The target is a copper(I)-binding protein from Azospirillaceae.

Target sequence: MKFFAKHLALASLSMLALTGMAAAATVTVTEPFSRATAPTAKVGAAFLTLALDQGEDKLLSASSPVAEKVELHNHVMENGVAQMRSVAAIPLVAGTPVQLQPGGLHIMLIGLKQQLKAGDAVPLTLNFEKAGAVSVSVPVKGPGARPAAGAEQGGHNGHQH

Starting binder: MPKVEIKPDGDTIRVKIDAEGLSKGEVAYSAWELVTQNLDLKSPILVKIRYGDEEFKLLVPPQ

Backbone model:
């Protein structure tokens, strides 16, 4: 009679790592706007400011039902030539807001399904690496709209709304 | 509206924007916007832009 000692060591599944769920970092979107387009325009843009409350993140992509394709773009100067270039991501670091504005980083709405008119709202989904999907309603302003800090443009002859 | 002058010059277009208070980047973006919304480009064009005392170029591909 062979009695093997029943000291099968408990393969203790003692991975009781209740790692406390750290609160996810929050992305705040402020001052969203787009510009009204010509009736036949094939492209539009969205501008906004991104802020992260802690850690680091990246904006990876965006989407909107008003366009066939949405790309992240930057306005760059290379060898004395300005260009609009797609970028793969927009990095975010806590304490350093990132402003998307005319002449800088921006969201390009490619293949507009309809004209963007002042007073419209553009539904925009922003996809972050860590924060996930963030929905924004982007108001369409008049042509030539600028970030809110801007005074009137074009002097006395042309006010924008 | 900013005063805009557009003049063809071979494979280039000259744009002059009188836009007080705009940055160089904003002027370039406005020129890009003007060209892409009003012209149906078949090939890339080079846009010459005057900004104060300097001149720079903007490459605009077909949309």
């Amino acid at each position: 009679m062979k009695f093997f000692a029943k000291h099968l060591a408990l393969a203790s599944l003692s991975m009781l790592a209740l790692t406390g769920m750290a609160a996810a970092a929050t992305v705040t979107v402020t001052e969203p706007f787009s510009r009204a387009t010509a009736p036949t325009a094939k492209v539009g843009a969205a501008f906004l400011t991104l802020a992260l409350d802690q850690g680091e993140d990246k904006l990876l992509s965006a989407s909107s039902p008003v366009a066939e394709k949405v790309e992240l773009h930057n306005h760059v100067m290379e060898n004395g030539v300005a260009q609009m270039r797609s970028v793969a991501a927009i990095p975010l670091v806590a304490g350093t807001p990132v402003q998307l504005q005319p002449g800088g980083l921006h969201i390009m709405l490619i293949g507009l399904k309809q004209q963007l008119k002042a007073g419209d709202a553009v539904p925009l989904t922003l996809n972050f690496e860590k924060a996930g999907a963030v929905s924004v309603s982007v108001p369409v302003k008049g042509p030539g709209a600028r970030p809110a800090a801007g005074a009137e443009q074009g002097g006395h002859n042309g006010h924008q709304h | 509206m900013p005063k805009v002058e557009i003049k063809p010059d071979g494979d280039t277009i000259r744009v002059k924007i009188d836009a007080e208070g705009l940055s160089k980047g904003e002027v370039a973006y406005s020129a890009w916007e003007l060209v892409t919304q009003n012209l149906d480009l078949k090939s890339p064009i080079l846009v010459k832009i005057r900004y104060g005392d300097e001149e720079f170029k903007l490459l605009v591909p077909p949309q």

Every structure and binding outcome here is computed, not measured in a laboratory.

## Variant 1

Is the A28L/Y29I/L46Y variant predicted to bind less well than the starting sequence?

Result: Yes, far less well. No reliable complex emerges. In the parent, helix residue Y29 nestles against the target's F47, M84, P102 and H106, while A28 and strand residue L46 only graze the target. Losing the ring may be costly, but either added bulky side chain could also be responsible.

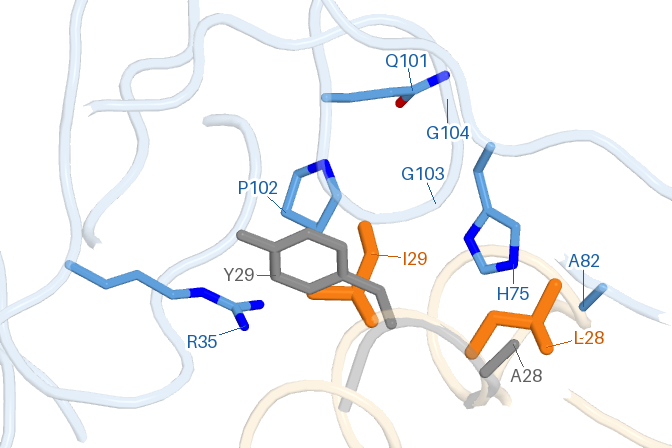
Y29I and A28L overlaid on the parent's pose near target H75, A82 and P102, with old side chains gray, new ones orange and target residues blue. In every panel, a dashed line is a polar contact in that particular model; some don't hold up in repeat predictions, and the text doesn't count them.

## Variant 2

Does the K24V/E26T/E33D variant retain less predicted affinity than the parent sequence?

Result: Yes, far less. Its placement becomes uncertain. The parent's helix uses E26 and E33 to form salt bridges with target R146 and R35, while K24 brushes target M77. Threonine removes one charge and aspartate shortens the other's reach, though no single mutation can be blamed.

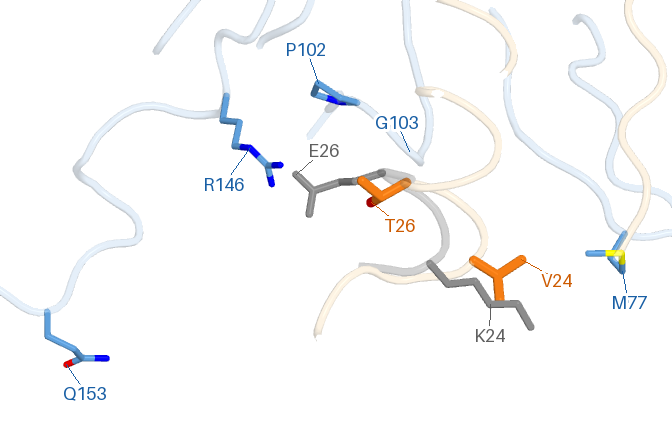
E26T and K24V near target M77 and R146.

## Variant 3

Does the E26D/Y29E/L58K variant retain, exceed or fall short of the parent's predicted binding?

Result: It falls far short. The model cannot dock it convincingly. Charges replace the binder's Y29 and L58, which lay against largely nonpolar target surfaces, including M84 and A82. Burying charge is costly and may explain this, although the shortened acid at 26 is not tested separately here.

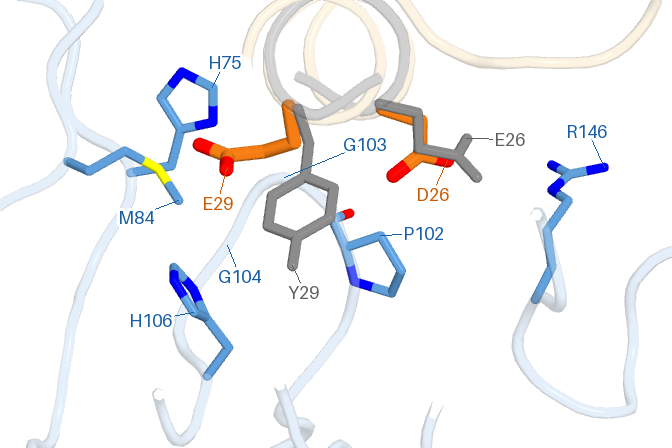
Y29E and E26D overlaid on the parent's pose near target M84, H106 and R146.

## Variant 4

Is the L58F variant expected to outperform the parent at binding?

Result: No, it underperforms badly. This mutation alone leaves no dependable binding mode. The binder's L58 touches target A82 and sits between K57 and L59, whose backbones hydrogen-bond to the target. A rigid ring is probably too bulky for this strand pairing.

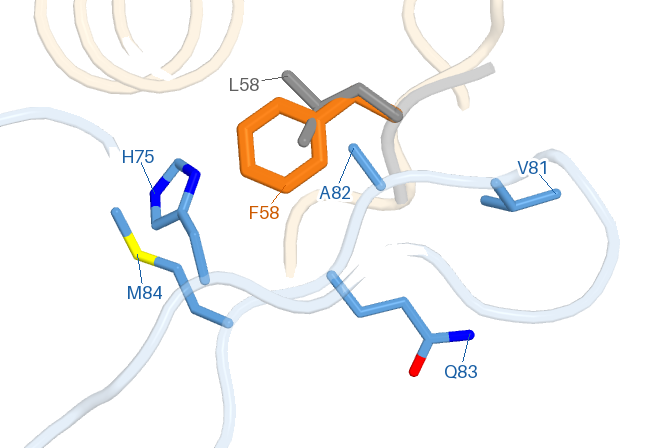
L58F beside target V81, A82 and Q83.

## Variant 5

After G25L, how well is this binder predicted to bind?

Result: Probably better than before. The helix glycine hardly reached the target, whereas leucine meets its H75, V76, M77 and G103. The binder's K24 also settles against target M77, and its Y29 against G103. Replacing flexible glycine may steady the helix as well as fill space. G25L joins the parent sequence.

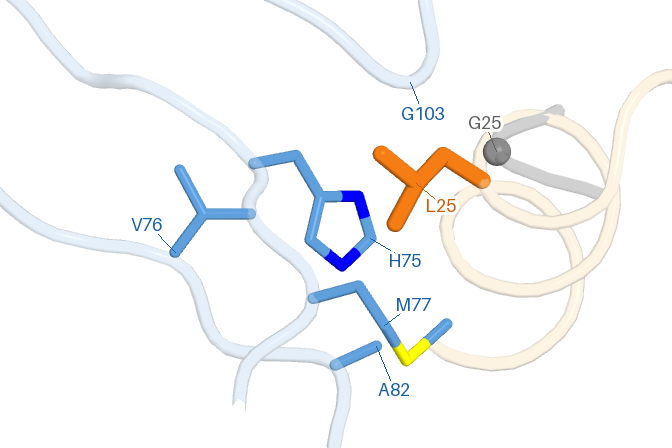
G25L among target H75, V76, M77 and G103.

## Variant 6

Is the Y29W variant predicted to bind less well than the new parent?

Result: No, about as well. Tryptophan keeps the tyrosine's contacts and extends to target A45 and H75. The patch seems to accept either aromatic ring without rewarding the larger one. Y29 stays.

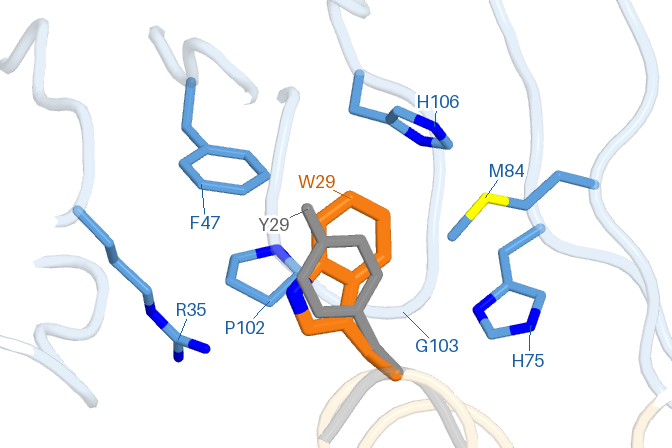
Y29W near target F47, H75, M84 and H106.

## Variant 7

Does the S30N/L58V/L59Y variant retain less predicted affinity than the parent?

Result: No, it holds more. On the helix, N30 hydrogen-bonds to target R35, where serine made no lasting contact. On the strand, V58 still touches target A82, and Y59 keeps the backbone bond to A82 and the contact with Q83. The binder's E26 also comes to rest along target R146, and its Y29 against H75.

The new hydrogen bond may help, as may the preference of valine and tyrosine for strands, but the credit is shared. All three mutations carry forward.

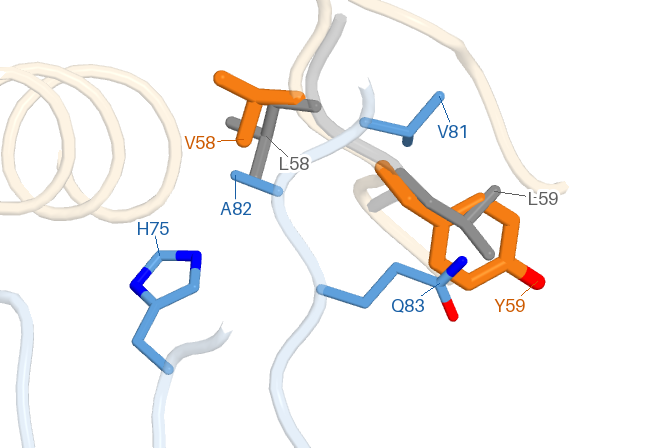
L59Y and L58V along target V81, A82 and Q83.

## Variant 8

Does the E26D/K57R/Q63D variant retain, exceed or fall short of the updated parent's modelled binding?

Result: It falls short. D26 loses the salt bridge to target R146, and terminal D63 gives up glutamine's contact with target V43. R57 preserves the backbone bonds to target G80 and A82, while Y29 slips from target H75. This variant alone cannot show which change matters.

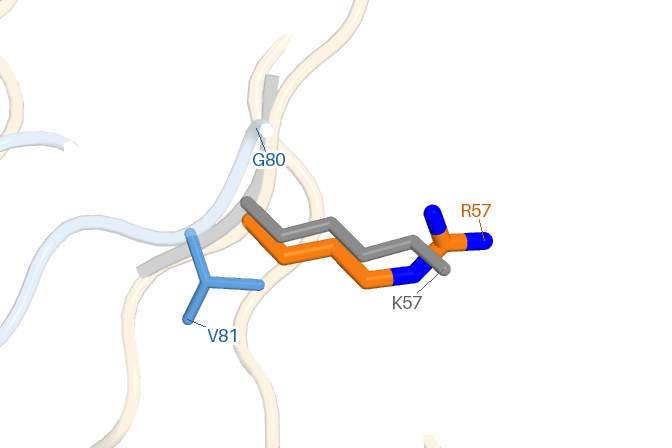
K57R beside target G80 and V81.

## Variant 9

Is the K24S/F56I/Y59I variant predicted to outperform the parent?

Result: No, it underperforms. The binder's K24 and F56 both leaned on target M77, but serine scarcely reaches it and isoleucine loses it. Although I59 adds contact with target V81, K57 loses its backbone bond to target G80, and L25 and Y29 leave target H75. A looser hold around M77 is a plausible cause.

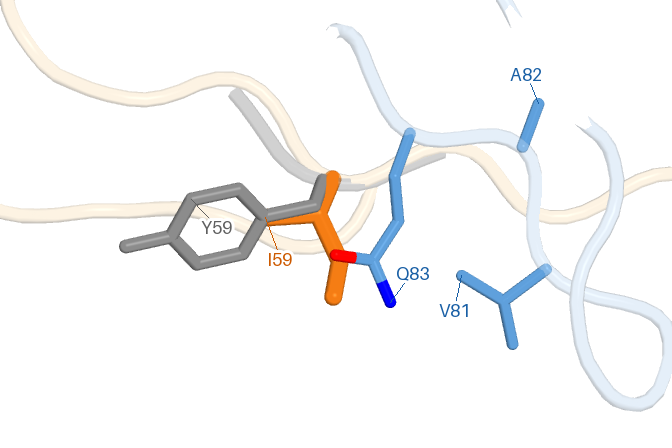
Y59I beside target V81, A82 and Q83.

## Variant 10

After Y29W in the current parent, how well is the binder expected to bind?

Result: Probably about as well as before. Tyrosine already reaches target H75 here, so tryptophan adds only A45, while the binder's E26 lies less closely along target R146. Again the larger ring brings no apparent advantage.

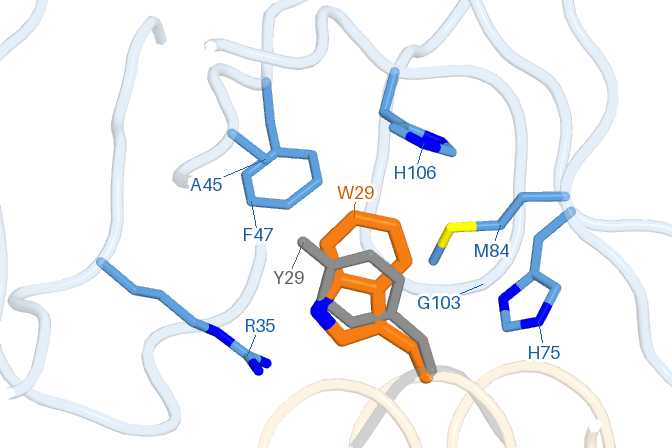
Y29W near target A45, F47, H75 and M84.

## Variant 11

Is the E26D variant predicted to bind less well than the parent?

Result: No, about as well. The shorter acid loses target R146 and only skims P102, G103 and Q160. That salt bridge therefore seems dispensable, and the decline in variant 8 more likely reflects K57R, Q63D or the combination. The parent keeps E26.

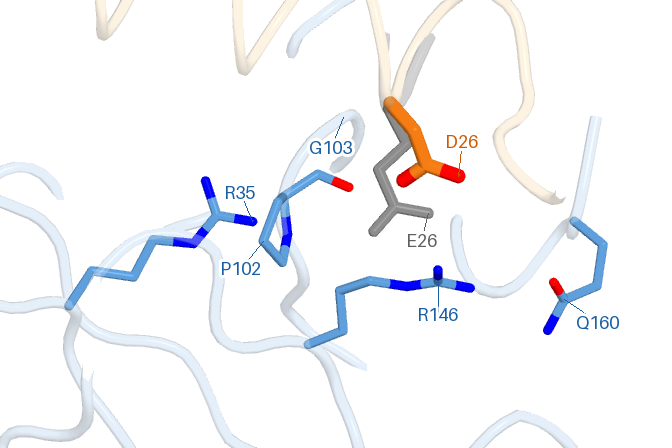
E26D near target P102, G103, R146 and Q160.

## Variant 12

Does the M1S/P2I/W32F variant retain less predicted affinity than the parent?

Result: No, about the same. Binder positions 1 and 2 stay off the interface. On the helix, F32 keeps tryptophan's contacts with target M84 and M108 but loses V43, whose backbone now hydrogen-bonds to the binder's Q37. The binder's E26, Y29 and Y59 each shed some contact. A smaller ring seems adequate for these methionines, but the parent is unchanged.

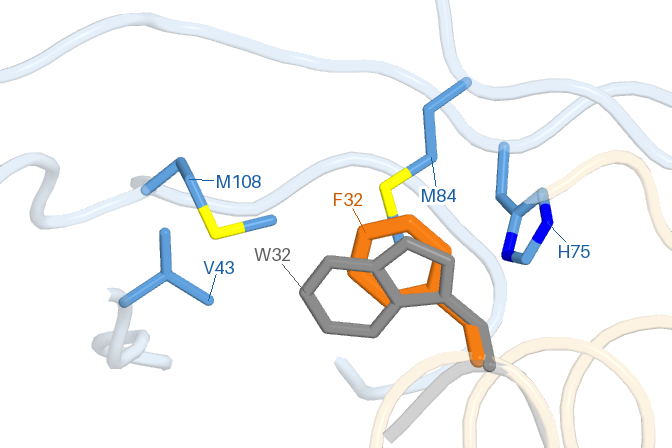
W32F near target V43, M84 and M108.

## Variant 13

Does the L25E variant retain, exceed or fall short of the parent's predicted binding?

Result: It retains it. Glutamate keeps only target G103, giving up H75, V76 and M77, and the binder's E26 rests less closely on target R146. Leucine's extra contacts thus appear unnecessary here. Both residues favor helices more than glycine does, which may better explain the gain from G25L. L25 stays.

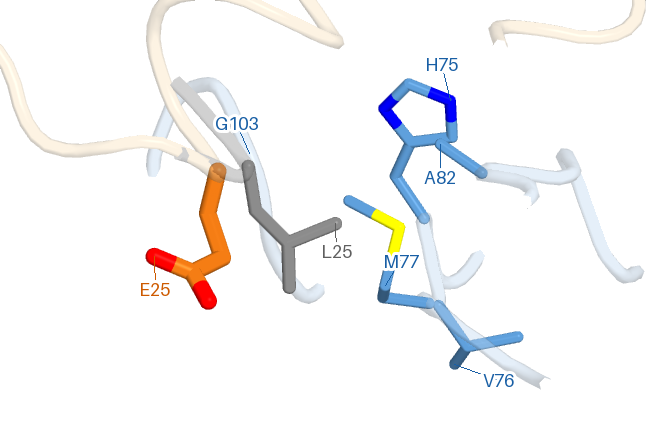
L25E near target H75, V76, M77 and G103.

## Variant 14

Is the K24F/Y29T/E33W variant expected to outperform the parent?

Result: No, it underperforms severely. No trustworthy arrangement is found. Threonine cannot span the surface that Y29 covered, tryptophan cannot form E33's salt bridge with target R35, and phenylalanine replaces the lysine beside target M77. Every variant lacking an aromatic ring at 29 has fared this way, though always with other mutations present.

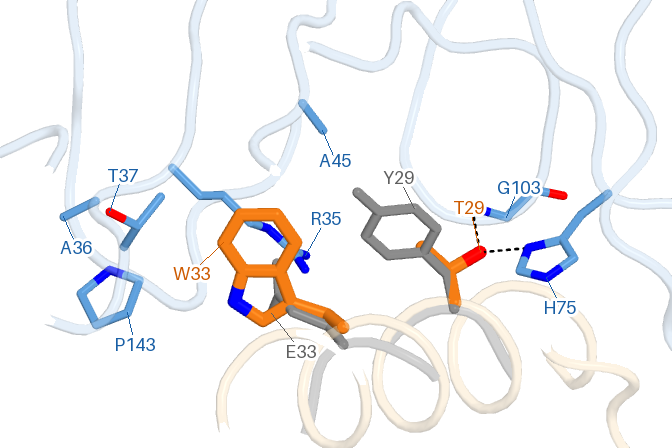
Y29T and E33W near target R35, A45 and H75.

## Variant 15

After M1S/K24I/Y29W, how well is this binder predicted to bind?

Result: Probably about as well as before. S1 stays clear of the target, I24 only brushes target M77, and W29 again adds target A45. The binder's L22 and L25 lose target R146 and H75, respectively. With an aromatic at 29, these losses seem tolerable. Nothing carries forward.

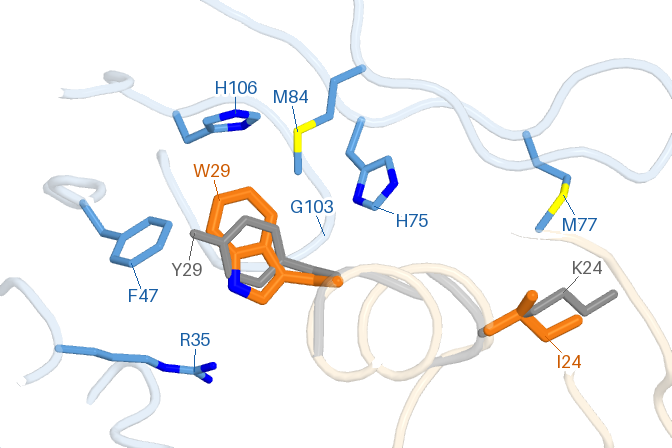
Y29W and K24I near target F47, M77, M84 and H106.

## Variant 16

Is the D40L variant predicted to bind less well than the parent?

Result: No, about as well. Loop residue D40 formed a salt bridge with target K42 in the starting design, but only grazes it in this parent. Leucine makes no lasting contact, and the binder's Y29 loses target H75. The charge apparently contributes little, and D40 stays.

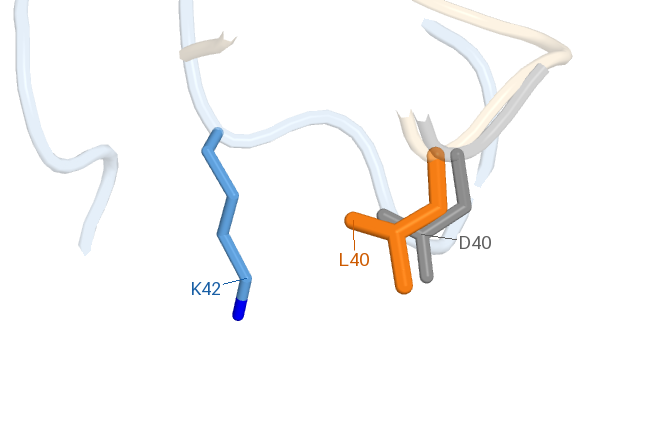
D40L near target K42.

## Variant 17

Does the F56E variant retain less predicted affinity than the parent?

Result: Yes, it retains less. The strand's phenylalanine lay against target M77, which glutamate hardly reaches. The binder's K24 also loses M77, and K57 loses its backbone bond to target G80. F56I accompanied the same broken bond, suggesting that the ring supports the strand pairing through its fit against methionine. F56 stays.

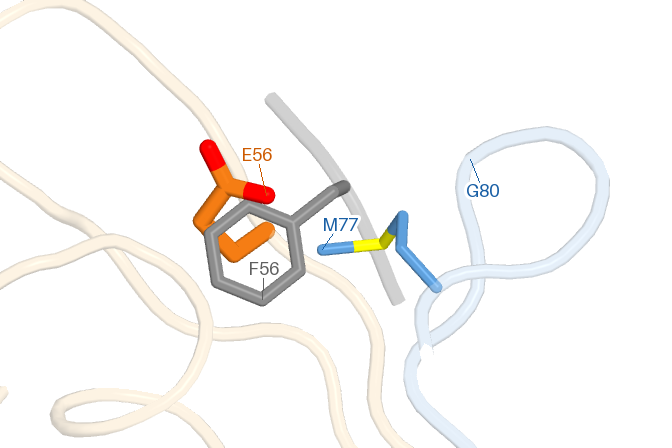
F56E near target M77 and G80.

## What the predictions favor

The best design is variant 7, carrying G25L, S30N, L58V and L59Y. It is predicted to bind far better than the start, with a confidently modelled interface.

Final sequence: MPKVEIKPDGDTIRVKIDAEGLSKLEVAYNAWELVTQNLDLKSPILVKIRYGDEEFKVYVPPQ

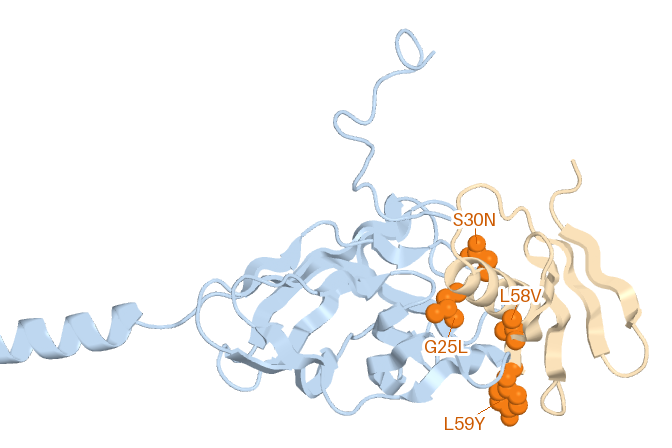
The final complex, with the target pale blue, the binder pale orange and side chains that differ from the start as orange spheres.

The predictions favor a helix and a strand working together. On the binder's helix, they favor tyrosine or tryptophan at 29 against target F47, M84 and H106, an aromatic at 32 against target M84 and M108, and a helix-forming residue such as leucine at 25. N30 and E33 offer polar partners to target R35, though neither is tested alone.

On the binder's strand, they favor backbone bonds from 57 and 59 to target G80 and A82, phenylalanine at 56 against target M77, and a compact aliphatic residue at 58. The charges at binder positions 26 and 40 look optional. The changes to avoid are a bulky ring at 58, an acid at 56 and, on less direct evidence, loss of the aromatic ring at 29.